The starting design is a helical minibinder of 89 residues, set against a fibroblast growth factor from stony corals (Scleractinia), possibly a single domain of the protein.

Target sequence: MLMPKSILSHRKRRKESEEDGKSNMGRRRKLYCINGQYLEITDEGRVKGTRNYHSPHVVLELVPVARDLIHIRGVHTGFYLAVNKCGEVYTTMMKNEECIFREKLTRNFYDSYCSHKYSRDNLVLGLMKIGASVTTTRSERFRKEHEGQFITMITF

Starting design: MSFEEFLDSLDDEDLKEVAKEAEKLIAELKKKGKNEKNIKKYAKKIMKVIKEKLGDKPDKPLVKRLAISLMFSVLGGHNDLIHRVVIKD

Computed backbone of the complex, before any changes:
Amino acid sequence: MLMPKSILSHRKRRKESEEDGKSNMGRRRKLYCINGQYLEITDEGRVKGTRNYHSPHVVLELVPVARDLIHIRGVHTGFYLAVNKCGEVYTTMMKNEECIFREKLTRNFYDSYCSHKYSRDNLVLGLMKIGASVTTTRSERFRKEHEGQFITMITF
Amino acid sequence: MSFEEFLDSLDDEDLKEVAKEAEKLIAELKKKGKNEKNIKKYAKKIMKVIKEKLGDKPDKPLVKRLAISLMFSVLGGHNDLIHRVVIKD
Repeated sequence: MLMPKSILSHRKRRKESEEDGKSNMGRRRKLYCINGQYLEITDEGRVKGTRNYHSPHVVLELVPVARDLIHIRGVHTGFYLAVNKCGEVYTTMMKNEECIFREKLTRNFYDSYCSHKYSRDNLVLGLMKIGASVTTTRSERFRKEHEGQFITMITF
Repeated sequence: MSFEEFLDSLDDEDLKEVAKEAEKLIAELKKKGKNEKNIKKYAKKIMKVIKEKLGDKPDKPLVKRLAISLMFSVLGGHNDLIHRVVIKD
């Protein structure tokens, strides 16, 4: 093989993901909403739902940043998911405090995600079945309804 | 601890081994038929693999959560029976 010794290290499988601050835990996931859609971050930085399991844009990285707190990043595009003070979901290439989500396990063993920065507003991430839009709402019921409940699917 | 914190704590090879065993069990499930009884049975088998490979690192809720994630990951996430049968109980 013409690849240098630096490529064949056993640690290479775990260390290649560290170049952008991701420790050996490159965390590739798909976020499946129980209404049947996957959360997708497109090349244009749009956030939407899709039923296309094979899209590269549904592959996300969920990176723990503190207890119960994560970043959600599109692996293919590099965009971070974020929520502004108005509750609108957007993406950005530059991490900021609006990119921090609090992950909670629901009673039904699903995950919910809400804004950490705007936690007093209880802005819960949801994926709307109609129109495939991604937004937040101020409802505790949303955390328990299909639009706000996700399964983290492991992608190797 | 959150699910992502738990997964972050795992050795990648251990998680890959668990996933590979889960794939084998789900292939058996598909051959036997994806009914309520078989889904419950194979969810338990996957949880047993998780406990055998990961020991006491995950508590019981996390073992169940990982099993659910693996079943959805291997089956493609559209199986309403997994939702009703494994998650409800």

The binder lies across several target strands and their neighboring loops, mainly using helices 1 and 4. In helix 1, F3 and L7 rest on target T152 and I154, while E4 and D8 form salt bridges with target R29 and R27. Helix 4 runs from target F109 and D111 along the strand from I151 to I154. Helix 2 reaches target F156, and helix 5 meets target Y110.

All structures and outcomes here come from computational prediction, with no binding measured. Each step mutates the working design, the best one so far.

## Step 1: R65->K

Problem: What does R65->K, in binder helix 4, do to predicted binding?

Solution: Predicted binding is stronger, and K65 is carried forward. Like arginine, lysine forms a salt bridge with target D111, hydrogen-bonds to the backbone of F109 and lies against its ring. Its other packing partner shifts from target I151 to L105, and binder I68 replaces P61 against F109. The slimmer side chain may fit better while still delivering a positive charge.

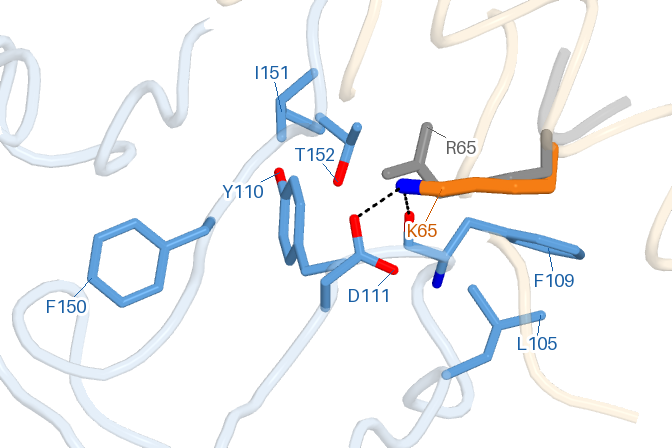
R65->K beside target L105, F109, D111 and I151, with the old side chain gray, the new one orange and target residues blue. Throughout, dashed lines are the polar contacts of just the one model drawn; the description keeps to bonds found in a majority of the models.

## Step 2: L7->E

Problem: How does the design rank with L7->E in helix 1?

Solution: It ranks far worse, and L7 stays. Leucine packs against target I154, whereas the glutamate variant cannot be placed on the target with confidence, so its contacts are unknown. A charged group is probably a poor substitute at this hydrophobic contact.

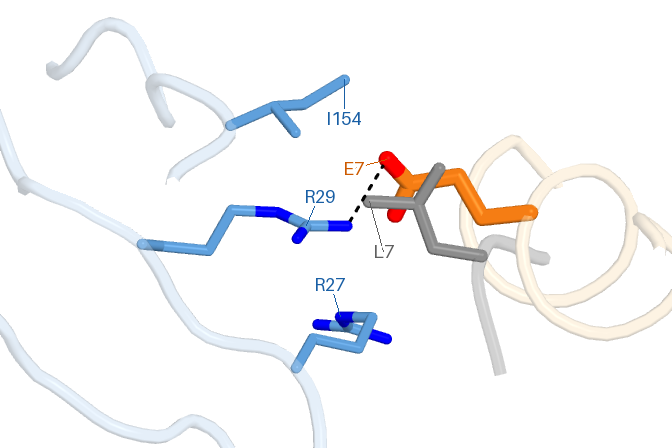
L7->E near target R27, R29 and I154.

## Step 3: K64->Q

Problem: What follows from K64->Q in helix 4?

Solution: The mutation is predicted to weaken binding and is dropped. Both side chains lie against target F109, and binder D12 even gains contacts with target K22. The contacts do not explain the decline, though lysine's charge or longer chain may matter beside the aromatic ring.

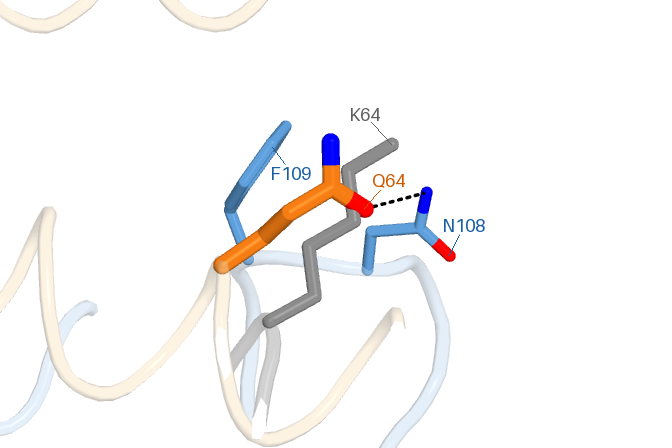
K64->Q beside target N108 and F109.

## Step 4: D8->K

Problem: D8->K reverses a charge in helix 1. How does it fare?

Solution: It ranks better and joins the working design. By this stage, aspartate only packs on target P64. Lysine keeps that contact, reaches target G26 and hydrogen-bonds to the backbone of target L62. These gains apparently outweigh placing a positive charge near target R29. Binder E4 also moves away from the like charge of target E103, which may help.

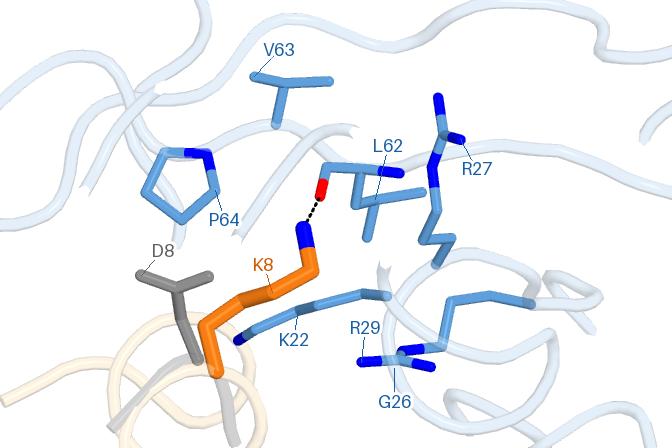
D8->K among target G26, R29, L62 and P64.

## Step 5: K8->Q

Problem: What happens when the same position changes again, with K8->Q?

Solution: Predicted binding is stronger, so Q8 replaces K8. Glutamine still packs on target P64 but gives up the bond to L62. It hydrogen-bonds to the backbone of target G26, and its own backbone bonds to target K22. Binder D12 adds a bond to target S23. A neutral amide plausibly offers reach and hydrogen bonding without repelling target R29.

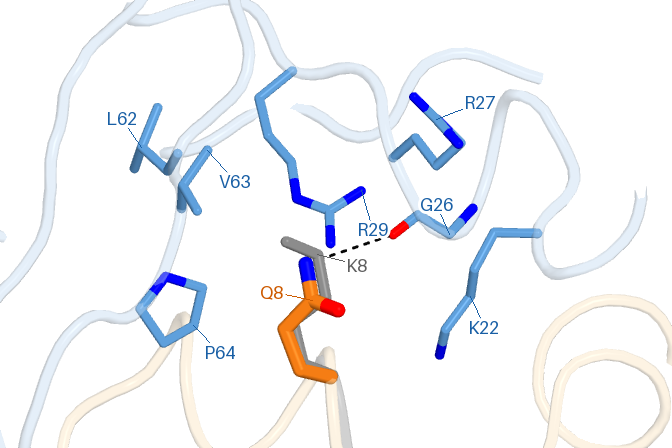
K8->Q among target K22, G26, R29 and P64.

## Step 6: N79->P

Problem: How does N79->P, in the loop between helices 4 and 5, affect the ranking?

Solution: The design ranks far worse, so N79 remains. Neither residue makes a lasting contact with the target. Elsewhere, binder D12 loses its bonds to target S23 and binder E23 leaves target F156, although binder I87 gains target F109. Proline restricts the backbone, so the harm may come indirectly through the loop's shape.

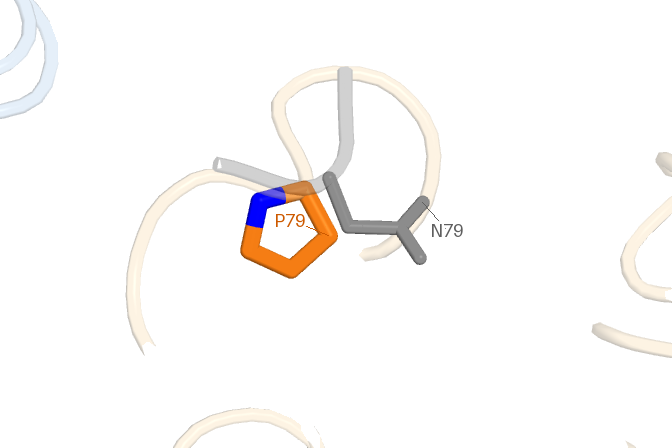
N79->P, with no target residue close enough to be drawn.

## Step 7: G76->P

Problem: What is the effect of G76->P, just after helix 4?

Solution: Predicted binding is weaker, and G76 is retained. Glycine only grazes target Y38 and M153. Proline packs on target Y53, and binder F72 and N79 settle against target Y32, but the backbone hydrogen bond from binder G77 to Y32 disappears. The turn may need glycine's backbone freedom more than extra packing.

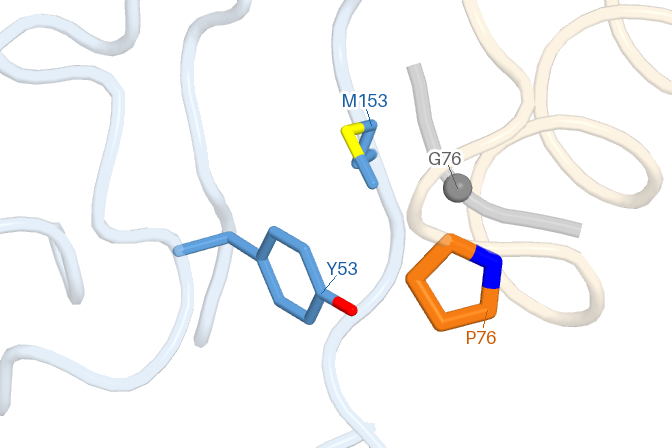
G76->P near target Y53 and M153.

## Step 8: E5->T and H83->R

Problem: How do E5->T in helix 1 and H83->R in helix 5 perform together?

Solution: The pair ranks better, and both mutations are carried forward. Threonine keeps glutamate's packing on target R67 and its bond to the backbone of target D68. It also replaces a like-charge encounter with a hydrogen bond to the D68 side chain, which binder S2 now engages too. R83 keeps histidine's hydrogen bond to target Y110 but loses its packing on I34 and Y110. Relief of repulsion is a plausible explanation, but neither mutation is tested alone, so neither can take the credit.

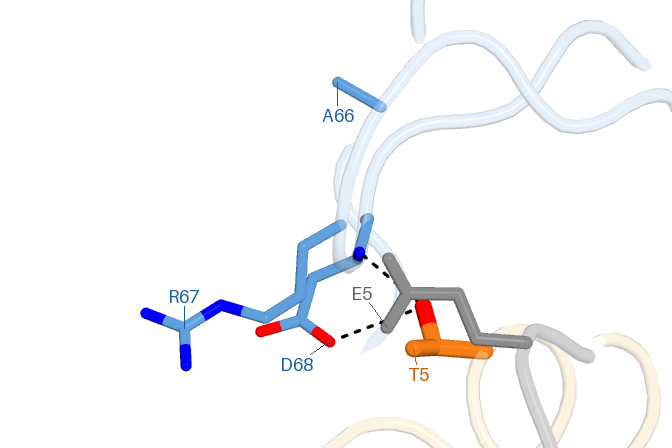
E5->T beside target A66, R67 and D68.

## Step 9: M1->L and F72->L

Problem: What comes of combining M1->L, at the binder's N-terminus, with F72->L in helix 4?

Solution: Predicted binding is much weaker, and both are discarded. Methionine only brushes target D68 and L105, while L1 packs on target R67. L72 meets target I151 as phenylalanine does. Nearby, binder I68 loses target F109 and binder L70 loses target F156. Removing the ring might unsettle helix 4, but the two mutations cannot be separated.

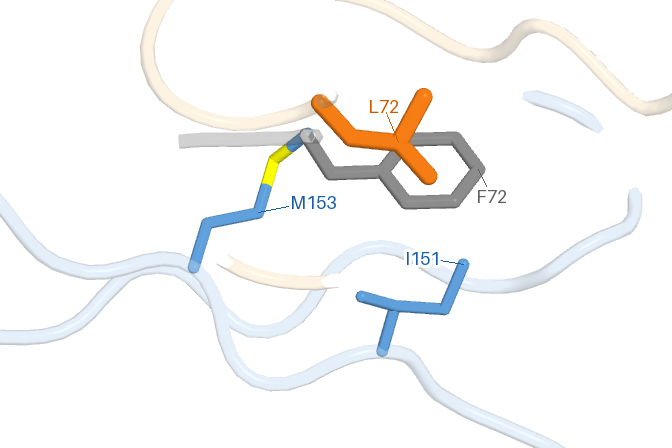
F72->L near target I151 and M153.

## Step 10: F3->L and S73->D

Problem: Where does the design rank with F3->L in helix 1 and S73->D in helix 4?

Solution: It ranks far worse, and neither is kept. F3 packs on target T152, whereas leucine merely skims target E103. S73 nestles against target M153, I154 and F156 and hydrogen-bonds to the I154 backbone. Of these, aspartate retains only M153, and it bonds to target Y53 instead. Binder S69 and L70 pick up I154, but binder V74 loses F156. The lost ring, a charge among hydrophobic residues, or both could be responsible.

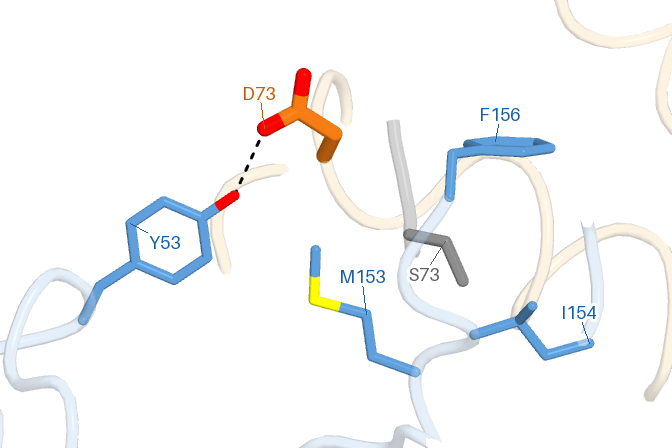
S73->D among target Y53, M153, I154 and F156.

## Step 11: A22->V

Problem: What does A22->V do in binder helix 2?

Solution: The ranking is about the same, and the working design keeps A22. Neither side chain touches the target consistently. Some packing on target R67, M25 and F156 is lost elsewhere, to little apparent effect. The position seems to tolerate a somewhat larger hydrophobic group without benefiting.

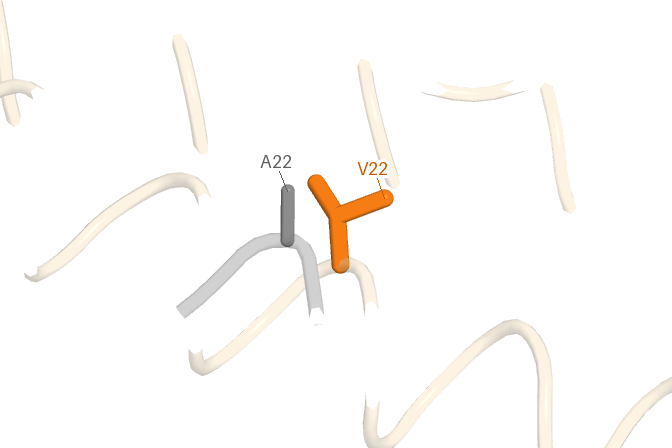
A22->V, with no target residue near enough to show.

## Step 12: K65->N

Problem: How does K65->N in helix 4 compare with the working design?

Solution: It ranks worse, so K65 stays. Asparagine preserves the hydrogen bond to the backbone of target F109 but loses the salt bridge with D111 and the packing on L105 and F109. Binder R83 also loses its bond to target Y110. A short, neutral side chain seems to do only part of lysine's job.

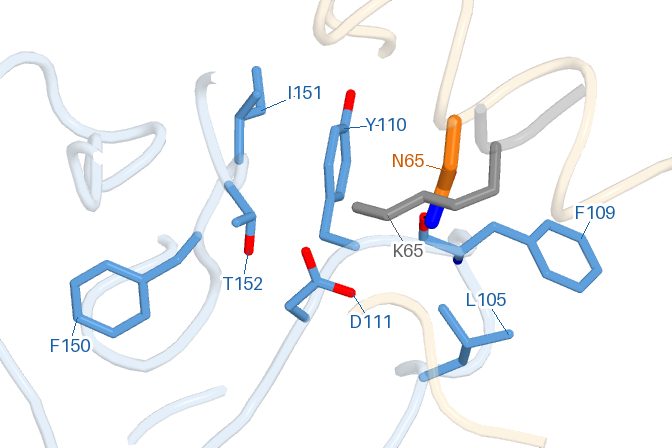
K65->N beside target L105, F109 and D111.

## Step 13: L7->Y

Problem: What is predicted for L7->Y in helix 1?

Solution: Predicted binding is much weaker, and L7 is retained. Tyrosine keeps the packing on target I154 and adds R29. However, binder T5 leaves target R67, Q8 loses its bond to target G26, and K16 leaves target M25, while binder F72 and N79 gain contacts elsewhere. The bulky ring may displace helix 1. Taken with L7->E, this suggests a need for a hydrophobic side chain of moderate size.

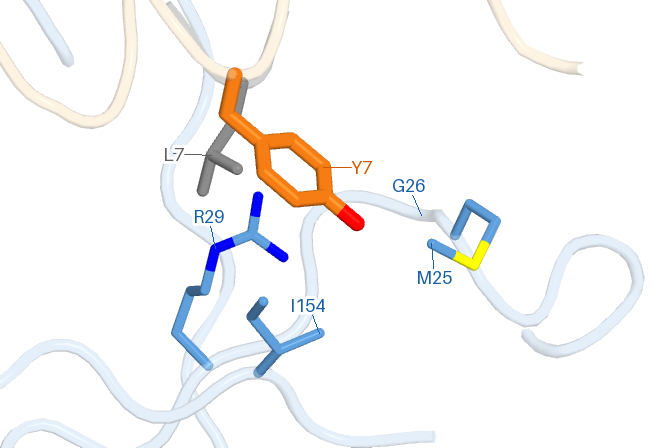
L7->Y near target M25, G26, R29 and I154.

## Step 14: K65->M

Problem: What is the result of K65->M in helix 4?

Solution: The mutation is predicted to weaken binding greatly and is set aside. Methionine packs on target L105 and F109, as lysine does, and adds Y110. Yet it can form neither the salt bridge with D111 nor the side-chain hydrogen bond to the F109 backbone. Asparagine keeps that hydrogen bond and suffers less, and arginine supplies both. This suggests that the polar tip matters more here than packing alone.

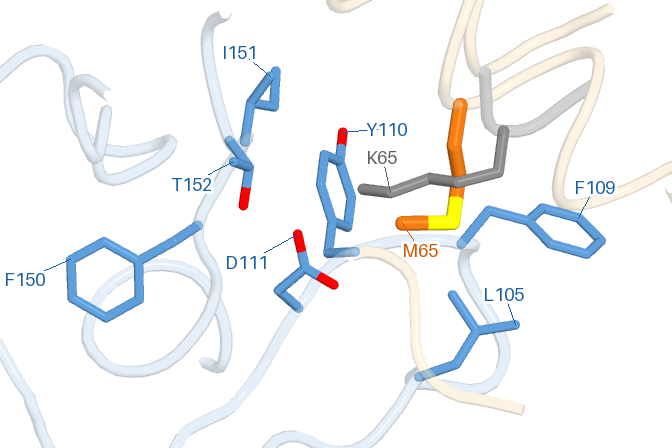
K65->M beside target L105, F109, Y110 and D111.

## Step 15: T5->K

Problem: How does T5->K in helix 1 affect predicted binding?

Solution: It is weaker, and T5 remains. Threonine packs on target R67 and hydrogen-bonds to both the backbone and side chain of target D68. Lysine forms no salt bridge with D68 and only glances off target P64 and A66. Binder S2 loses its bond to D68 as well. A short hydroxyl-bearing side chain appears to fit this loop better than a long positive one.

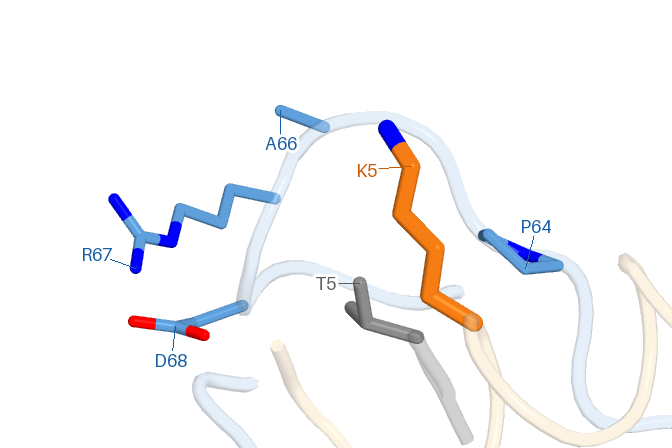
T5->K near target P64, A66, R67 and D68.

## What this target wants

The best design is the one from step 8, carrying E5->T, D8->Q, R65->K and H83->R. It ranks far better than the start, and its interface is predicted with confidence.

Final design: MSFETFLQSLDDEDLKEVAKEAEKLIAELKKKGKNEKNIKKYAKKIMKVIKEKLGDKPDKPLVKKLAISLMFSVLGGHNDLIRRVVIKD

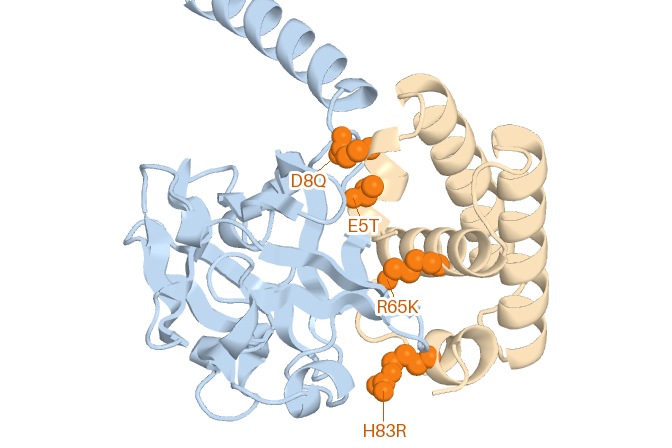
The final complex, with the target pale blue, the binder pale orange and side chains that differ from the start as orange spheres.

In helix 1, the predictions favor a medium-sized hydrophobic side chain at position 7, against target I154, flanked by neutral hydrogen-bonding residues: T5 at target D68 and Q8 at target G26. Binder E4 supplies a salt bridge to target R29.

In helix 4, they favor a long, positive side chain at position 65, with lysine the best tried, to pack on target L105 and F109 while reaching D111. Lysine is also preferred to glutamine at position 64. Binder S69 and S73 bond to the backbone of the target strand at T152 and I154, F3 and F72 cover target T152 and I151, and R83 bonds to target Y110. The case for F3, F72, S73 and R83 is less certain, since each changes only alongside another mutation.

The predictions argue against glutamate or tyrosine at binder position 7, a neutral residue at 65, lysine at 5, and proline at 76 or 79. Added packing does not appear to make up for losing well-placed hydrogen bonds and salt bridges.